# Shaping an antibody against a nematode glutathione transferase

The target was a glutathione transferase from the nematode Acrobeloides nanus, possibly just one domain of the protein. The site lay mainly on helices, whose many charged side chains were interspersed with a few hydrophobic ones, and extended onto neighbouring loops. The binder was an antibody Fv, with a heavy and a light variable domain.

Target sequence: MVLAGCSEEDKETCFKEKFMPAVEKTFPVLIRYLRESESGFFFKSGVSWVDFFIANKVLSLNGFHPELFEKYNELKEHCDRVHSLPQLKNYLEKREKTPF

Starting design: VH: EVQLQESGPSLVKPSQTLSLTCSVTGDSSNGFYESWIRKFPGNKLEYMGYIRYRGNTYYHPSLKSRISITRDTSKNQYYLQLNSVTTEDTATYYCARWNQFYWGQGTSVTVSS VL: DIVLTQSPATLSVTPGDSVSLSCRASQSVGEYLHWYQQKSHESPRLLIKYADILRSGIPSRFSGSGSGTDFTLSINSVETEDFGMYFCQQDNNPPLTFGGGTKLEIK

Here is the predicted structure of the unmutated complex.
Amino acid sequence: MVLAGCSEEDKETCFKEKFMPAVEKTFPVLIRYLRESESGFFFKSGVSWVDFFIANKVLSLNGFHPELFEKYNELKEHCDRVHSLPQLKNYLEKREKTPF
Amino acid sequence: EVQLQESGPSLVKPSQTLSLTCSVTGDSSNGFYESWIRKFPGNKLEYMGYIRYRGNTYYHPSLKSRISITRDTSKNQYYLQLNSVTTEDTATYYCARWNQFYWGQGTSVTVSS
Amino acid sequence: DIVLTQSPATLSVTPGDSVSLSCRASQSVGEYLHWYQQKSHESPRLLIKYADILRSGIPSRFSGSGSGTDFTLSINSVETEDFGMYFCQQDNNPPLTFGGGTKLEIK
């Protein structure tokens, strides 16, 4: 995550000066991909590893900065969609059965 | 490809309950807003409500006292119940997956004595 | 409720004409405005999503524009299969609402 490279006392400054410009460049592009794919996921074919990667990042970010997702709500909806997938449930059940 | 198909009666008497089924094929795991929409004579469309994967619902305020949308995930089906129908409920009813823009073929329902 | 007002109610044209259909929202819906075509005895067919994104498989003679409250669907060189009803629909604010429709008919 972008903020993971910041010291604790610099997190407000890092948020404003490094993280927010990256969000403002990147999130509209992600939203456009979602709108164009027509699947509700990043690929036209359906859910893939990219969706899990982005959804986990959005979940974490929503925990720290939920106000972002009033503007970028489509990413929060995508995150909710991914975390509600039966495929995720099956994946987590298989992982528990294969401890490594 | 996801496909939706409505089924149920084409004729219902006033004061009875309209019950419709939407059957989903082609994998439904991607949809979260399993919806009912109706088109009245005269081409007016009304969004009636939805059910999500985890069971939470939304109903149009004008219908909230008499509508119920439920789901059976093991059958890949969801259902509309509309209580106490009148002739004003005569319409073509569609099931839809709202946020993927998939629509069923529609089923015509007439409410008449 | 957000009211979507479509104009004109009926538009009579000759195949080959270019036309524009208007949808006006009673308050801003941002980009959350979608356009459908519906022919007699058929389900609505999505043409344009999010104001200006053409759905896969829809002919490029269809295009959309606008944001906020004023939206336009354009058809460049109308073909005979384009006649029918056109609806706008918003999903920015519950309840989701549809416009009253524009009938595109042959002159």

Numbering runs sequentially along each chain rather than by an antibody scheme. Binder residues are marked heavy or light, and unmarked residues belong to the target. All structures and binding effects described here came from calculation, with none measured experimentally.

At the start, the light chain gathered around the target's R35, E36, E38 and E74. Heavy F32 and heavy Y53 rested against R81 and S84, while heavy Q100 hydrogen-bonded to the backbone of S39. Each round applied one or more substitutions to the best design so far and was compared with it.

## The flanks of the site, around R35 and R81

Round 1 made light Y32W, and predicted affinity fell. The tyrosine in CDR-L1 had packed against E74 and hydrogen-bonded to it. Tryptophan is larger and lacks the hydroxyl, which may have spoiled that fit, but the variant could not be placed reliably on the target.

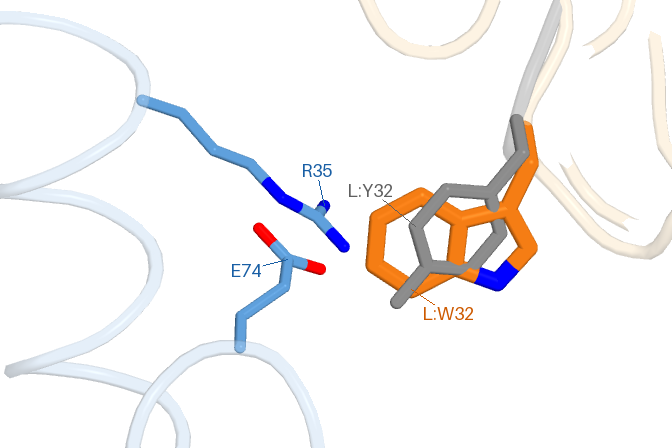
Light Y32W overlaid on the earlier pose near R35 and E74, with the old side chain gray, the new one orange and target residues blue. The close-ups each come from a single predicted structure, whose polar contacts are dashed; the text counts only contacts that most of the models share.

Round 2 combined heavy S29D, F32L and R54Y, for a predicted loss. Of the original residues, only heavy F32 had made a substantial contact, with R81. An aromatic face suits arginine's flat, charged end in a way leucine cannot, although three changes and an uncertain pose left the cause open.

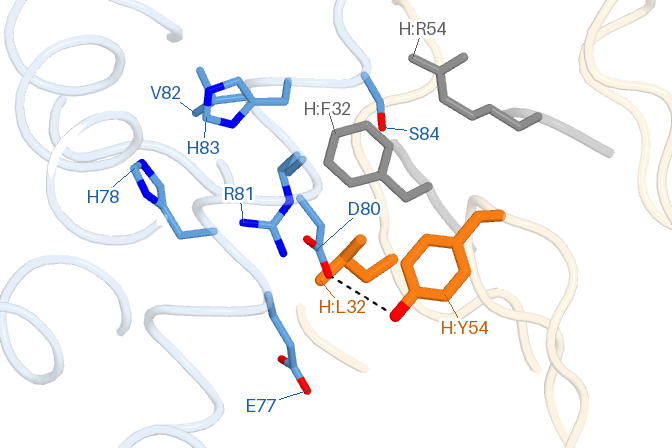
Heavy F32L and R54Y near the target's D80, R81, H83 and S84.

In round 3, heavy D27Y, heavy F32L and light Y50W lowered predicted affinity. Heavy D27 had no consistent partner, whereas heavy F32 and light Y50 had lain against R81 and R35. Both aromatic contacts with arginine were therefore altered at once, and no dependable pose emerged.

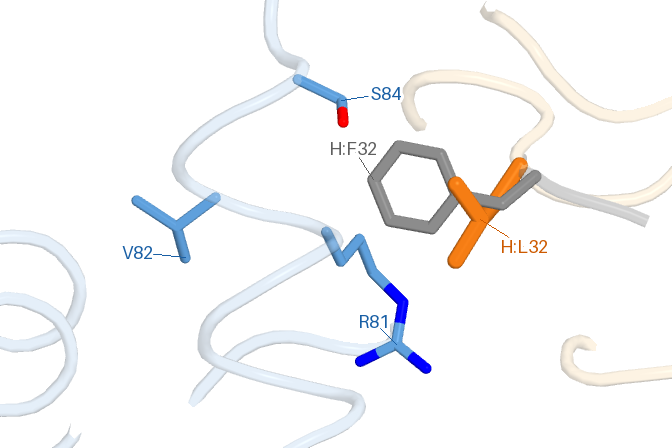
Heavy F32L superimposed on the earlier pose beside R81, V82 and S84.

Light R55L, in round 4, brought a predicted loss. This CDR-L2 arginine had only grazed E38, and the variant's placement was unclear. So faint a contact explained little, though removing a positive charge near a glutamate might have mattered.

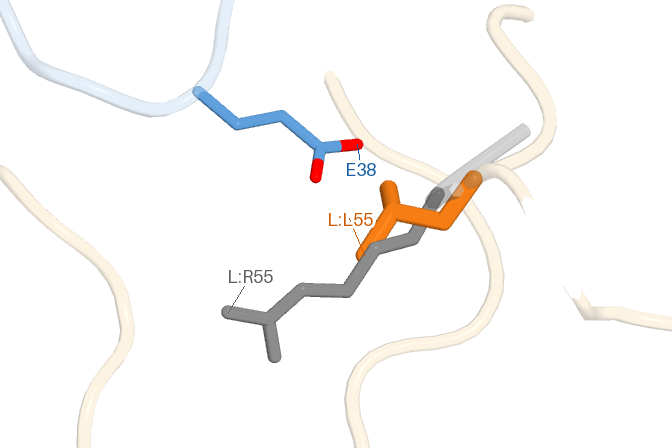
Light R55L laid onto the earlier pose next to E38.

Round 5 introduced heavy D27G, light E31K and light Y50E, and predicted affinity dropped. Light E31 had formed a salt bridge with R35, so lysine would be expected to turn attraction into repulsion. The light Y50 ring also left R35, while heavy D27 had no steady contact to lose. Without a trustworthy pose, these effects could not be separated.

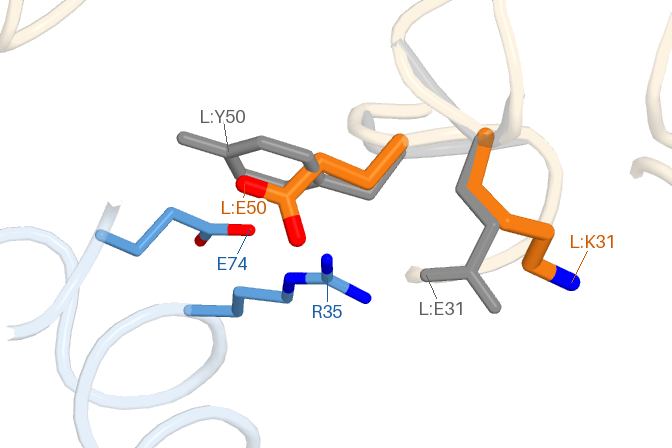
Light Y50E and E31K overlaid on the earlier pose near R35 and E74.

Heavy F32E, heavy Y53T and light R55N gave a predicted loss in round 6. They removed the rings against R81 and S84, along with the arginine near E38. Glutamate could in principle pair with R81, but the modelling settled on no arrangement that showed this.

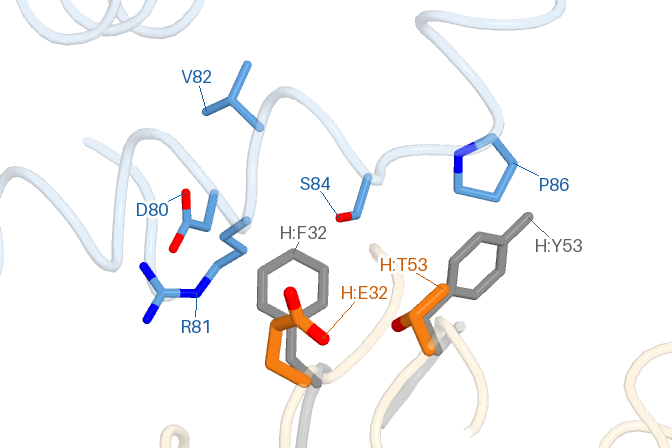
Heavy F32E and Y53T set on the earlier pose near D80, R81 and S84.

## Heavy CDR-H3 and the neighbouring loops

Round 7 made heavy N99Q, and predicted affinity rose. The asparagine in CDR-H3 had brushed R81, and glutamine, one carbon longer, lightly reached both E77 and R81. Heavy G31 also gained a backbone hydrogen bond to R81, suggesting that the benefit came partly from how the loops settled. This became the best design so far.

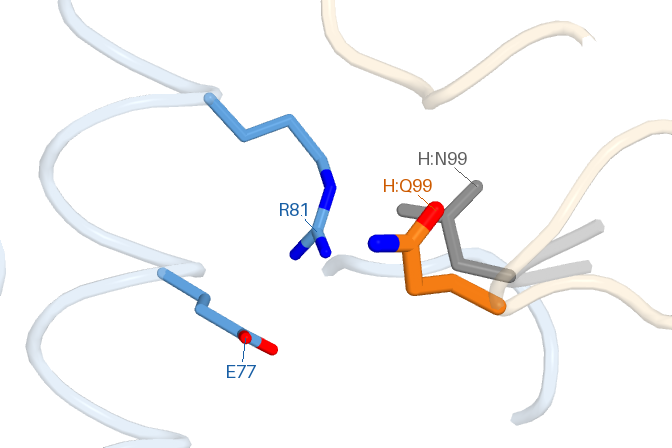
Heavy N99Q beside the target's E77 and R81.

With light I53H in round 8, predicted affinity fell. The CDR-L2 isoleucine had packed against R35, whose long side chain offers a nonpolar stretch. A flat, polar histidine may have suited that surface less well, though its own contacts remained uncertain.

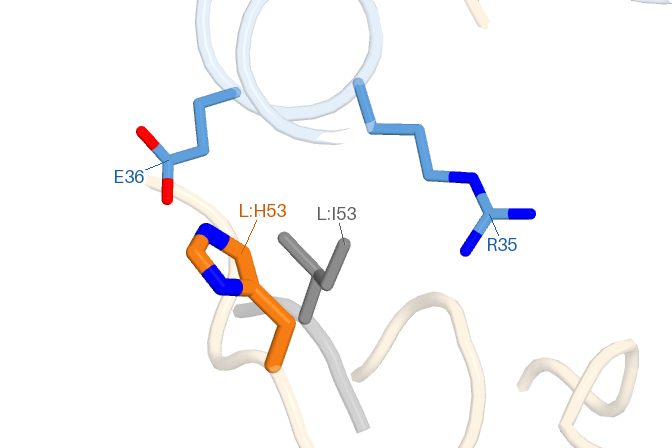
Light I53H near the target's R35 and E36.

Round 9 tested light Y50R and produced a large predicted loss. The tyrosine had rested on R35, so the substitution traded a ring for a positive charge beside another positive charge. Repulsion was a plausible cause, but there was no reliable pose to confirm it.

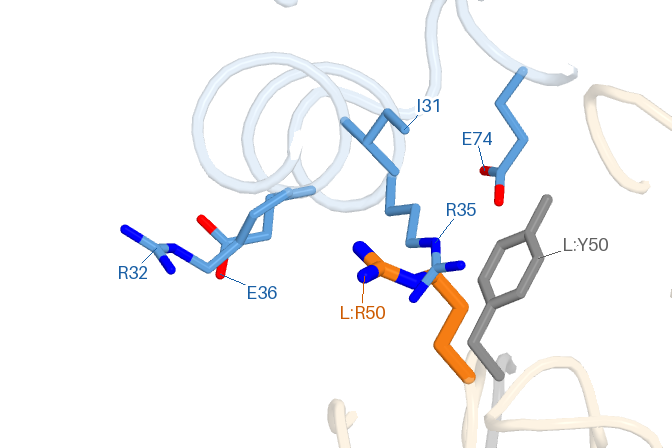
Light Y50R superimposed on the earlier pose near R35, E36 and E74.

Predicted affinity fell sharply in round 10, with heavy S29L, heavy F32Y and light R55N. In the best design so far, heavy S29 skimmed F41 and L85, heavy F32 packed against G40 and R81, and light R55 formed a salt bridge with E38. Added bulk in CDR-H1 or the missing charge could have been responsible, and the variant's position was unresolved.

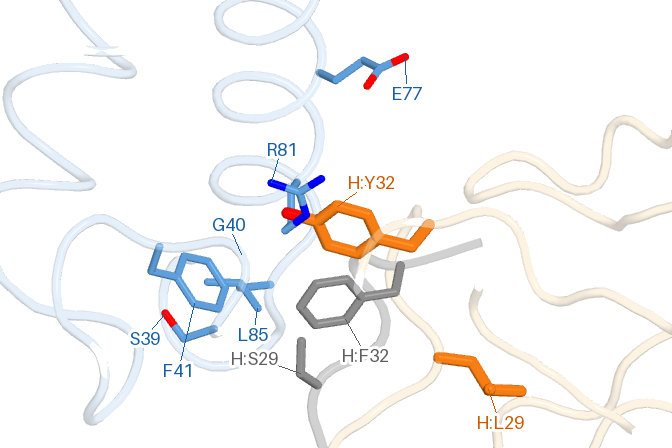
Heavy F32Y and S29L laid onto the earlier pose near G40, F41, R81 and L85.

Round 11 brought together heavy R52S, light E31Y and light S56G, for a large predicted loss. These removed the side chains behind two salt bridges, heavy R52 with D80 and light E31 with R35, and the light S56 hydroxyl that bonded to E38 and K44. No convincing pose was found, so the loss could not be assigned to any one change.

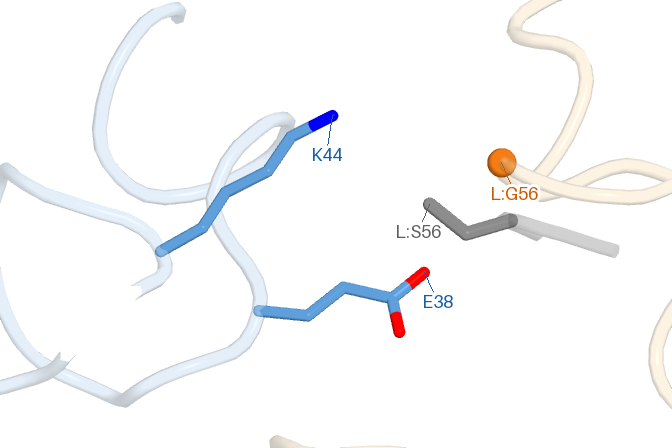
Light S56G beside the target's E38 and K44.

## The surface around E74 and E77

Round 12 made heavy Y33R, heavy Q99Y and light I53L, and yielded a predicted gain. Heavy Y33 had hardly reached E77, whereas arginine formed a salt bridge with it. Heavy Y99 replaced glancing contacts with packing against L34, G40 and E74, plus a hydrogen bond to E74. Light L53 stayed on R35 and added E36.

Elsewhere, heavy R52 now paired with E77, and heavy R54 with D80, though close to the like-charged K76. Light K49 lost its contacts with E38, and heavy G31 lost its bond to R81. Better charge matching and fuller packing probably outweighed those costs, and all three substitutions were carried forward.

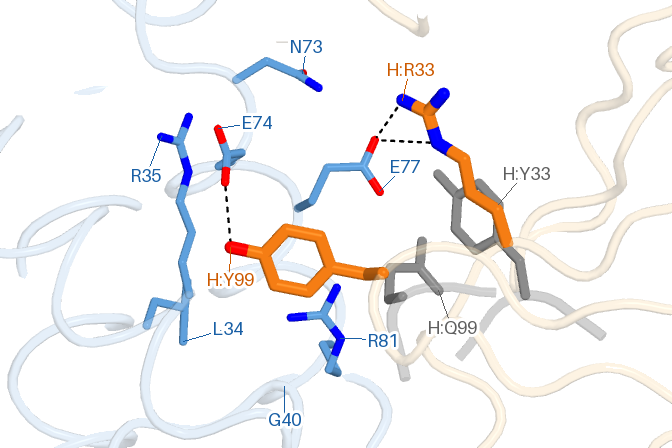
Heavy Q99Y and Y33R among L34, G40, E74 and E77.

Heavy F32S, heavy Y99L and light R55K caused a large predicted loss in round 13. Heavy S32 scarcely touched R81, where the ring had covered both it and G40. Heavy L99 packed against those two residues but gave up L34 and E74, and heavy Q100 stopped packing on S39. Light K55 moved closer to E38 and light K49 regained its salt bridge there, apparently too little to replace two aromatic side chains.

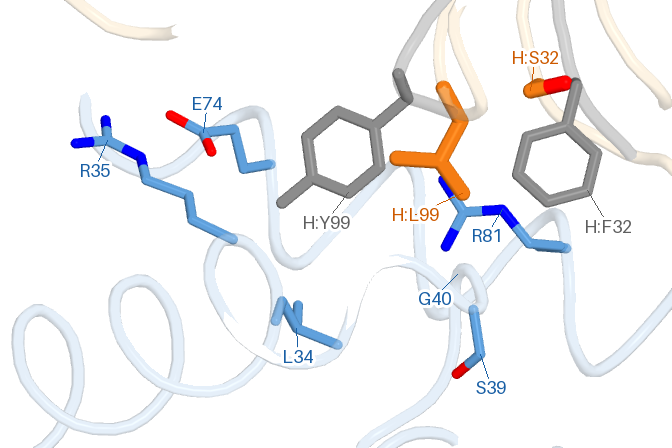
Heavy Y99L and F32S near L34, G40, E74 and R81.

In round 14, heavy F32W, heavy Y99M and light Y50F sent predicted affinity steeply down. Heavy W32 and light F50 kept their predecessors' packing partners. Heavy M99 lay against R35 and E74 but lost L34, G40 and the hydrogen bond to E74. That made the missing heavy-chain tyrosine a likely contributor, though it was not isolated. Recovered contacts from heavy G31 to R81 and light K49 to E38 did not compensate.

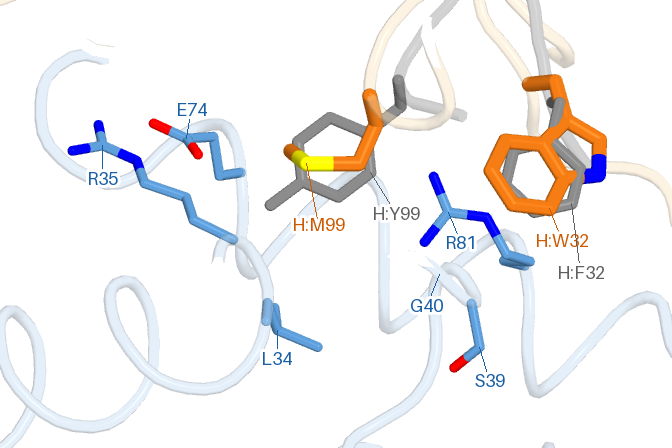
Heavy Y99M and F32W near L34, R35, E74 and R81.

## The helix end near D80 and the E38 loop

Round 15 combined heavy G31L, heavy Y53T and light G30E, and predicted affinity rose. Where glycine had only grazed R81 and S84, heavy L31 packed against both and against L85, with a backbone hydrogen bond to R81. Heavy T53 lay on D80 instead of S84, and light position 30 still had no steady contact. Heavy R54 added packing on D80 and light Y50 gained a hydrogen bond to E74, while heavy Y99 left G40.

Leucine filling vacant surface was an attractive explanation, but credit belonged to the whole set, which was carried forward. Heavy Y53T had also been part of round 6's predicted loss, a reminder that combinations cannot judge their individual members.

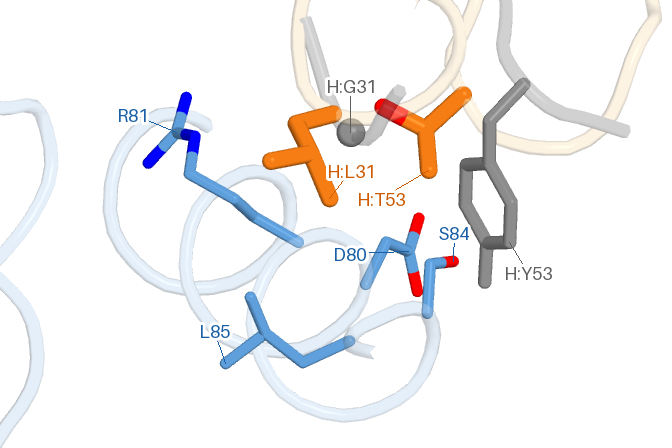
Heavy G31L and Y53T against D80, R81, S84 and L85.

Heavy R54Y, alone in round 16, left predicted affinity about the same. Tyrosine kept the packing on D80 while giving up both the salt bridge to it and the unfavourable approach to K76. Those electrostatic changes may have cancelled, and the arginine was retained.

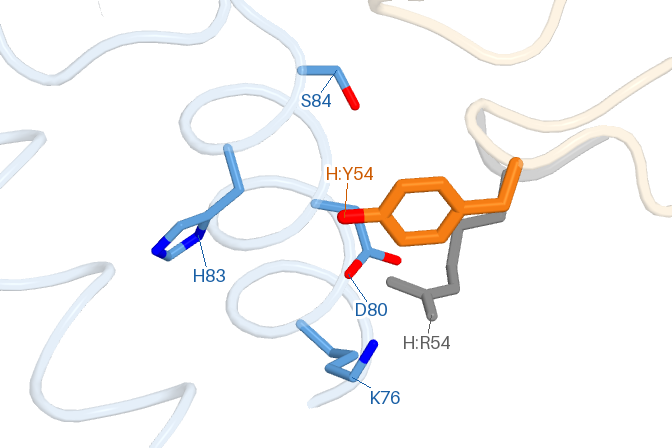
Heavy R54Y near the target's K76 and D80.

Round 17 tested light S56G by itself, with essentially no change in predicted affinity. The hydrogen bond to K44 disappeared, but the backbone bond to E38 needed no side chain and survived. Serine stayed, although its hydroxyl seemed dispensable here, hinting that round 11's predicted loss arose from the other substitutions.

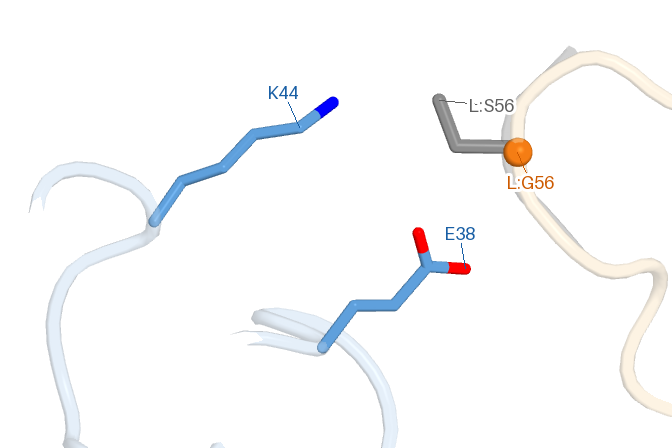
Light S56G next to E38 and K44.

Round 18 made heavy N30T, R54Y and Y99Q, with a large predicted loss. Heavy T30 lost a faint contact with S84, and heavy Y54 left D80 for K76 and E77. Heavy Q99 merely brushed E38, E77 and R81, abandoning L34 and E74. Heavy L31 also left S84 and light Y50 lost its bond to E74, despite added contacts from heavy R33 to E77 and light K49 to E38. Since heavy R54Y alone had been neutral, removing heavy Y99 was the likeliest cause.

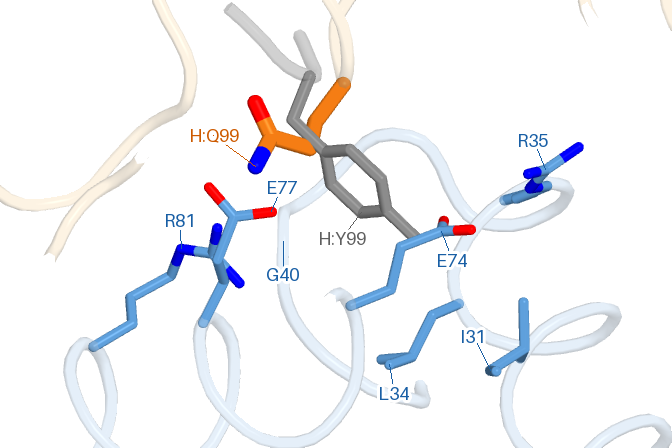
Heavy Y99Q near L34, E74, E77 and R81.

## The whole interface

The best design overall came from round 15, with a large predicted gain over the start and a moderately confident modelled interface. It carried heavy G31L, Y33R, Y53T and N99Y, together with light G30E and I53L.

Final design: VH: EVQLQESGPSLVKPSQTLSLTCSVTGDSSNLFRESWIRKFPGNKLEYMGYIRTRGNTYYHPSLKSRISITRDTSKNQYYLQLNSVTTEDTATYYCARWYQFYWGQGTSVTVSS VL: DIVLTQSPATLSVTPGDSVSLSCRASQSVEEYLHWYQQKSHESPRLLIKYADLLRSGIPSRFSGSGSGTDFTLSINSVETEDFGMYFCQQDNNPPLTFGGGTKLEIK

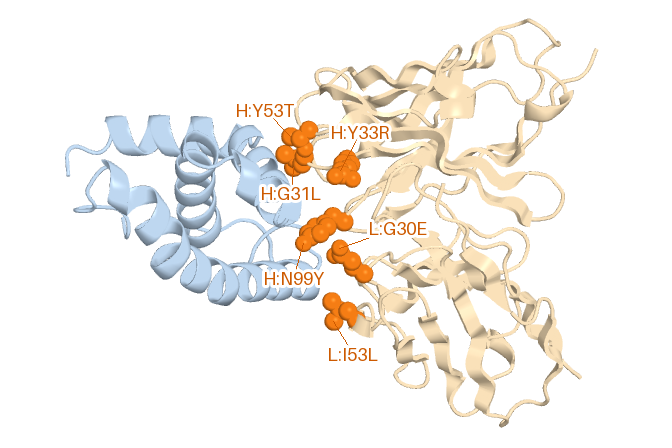
The final complex, with the target pale blue, the binder pale orange and side chains differing from the start as orange spheres.

The predictions favoured packing and complementary charge across both chains. At the centre, they favoured tyrosine at heavy 99, covering L34 and hydrogen-bonding to E74, with heavy R33 and R52 meeting E77. Heavy W98 also packed on E77 and heavy Q100 bonded to the S39 backbone, though neither was varied. Around R81, the preferred design paired leucine at heavy 31 with phenylalanine at heavy 32, and placed a small threonine at heavy 53 against D80. Around R35, it used an acid at light 31, tyrosine at light 50 and an aliphatic side chain at light 53. Heavy 54 tolerated tyrosine, and light 56 tolerated glycine.

The predictions argued against arginine at light 50, histidine at light 53, tryptophan at light 32 and leucine at light 55, each tested alone. Replacing heavy F32, heavy Y99 or light E31 also always accompanied a predicted loss, but only in combinations, so the case for preserving each remained an inference.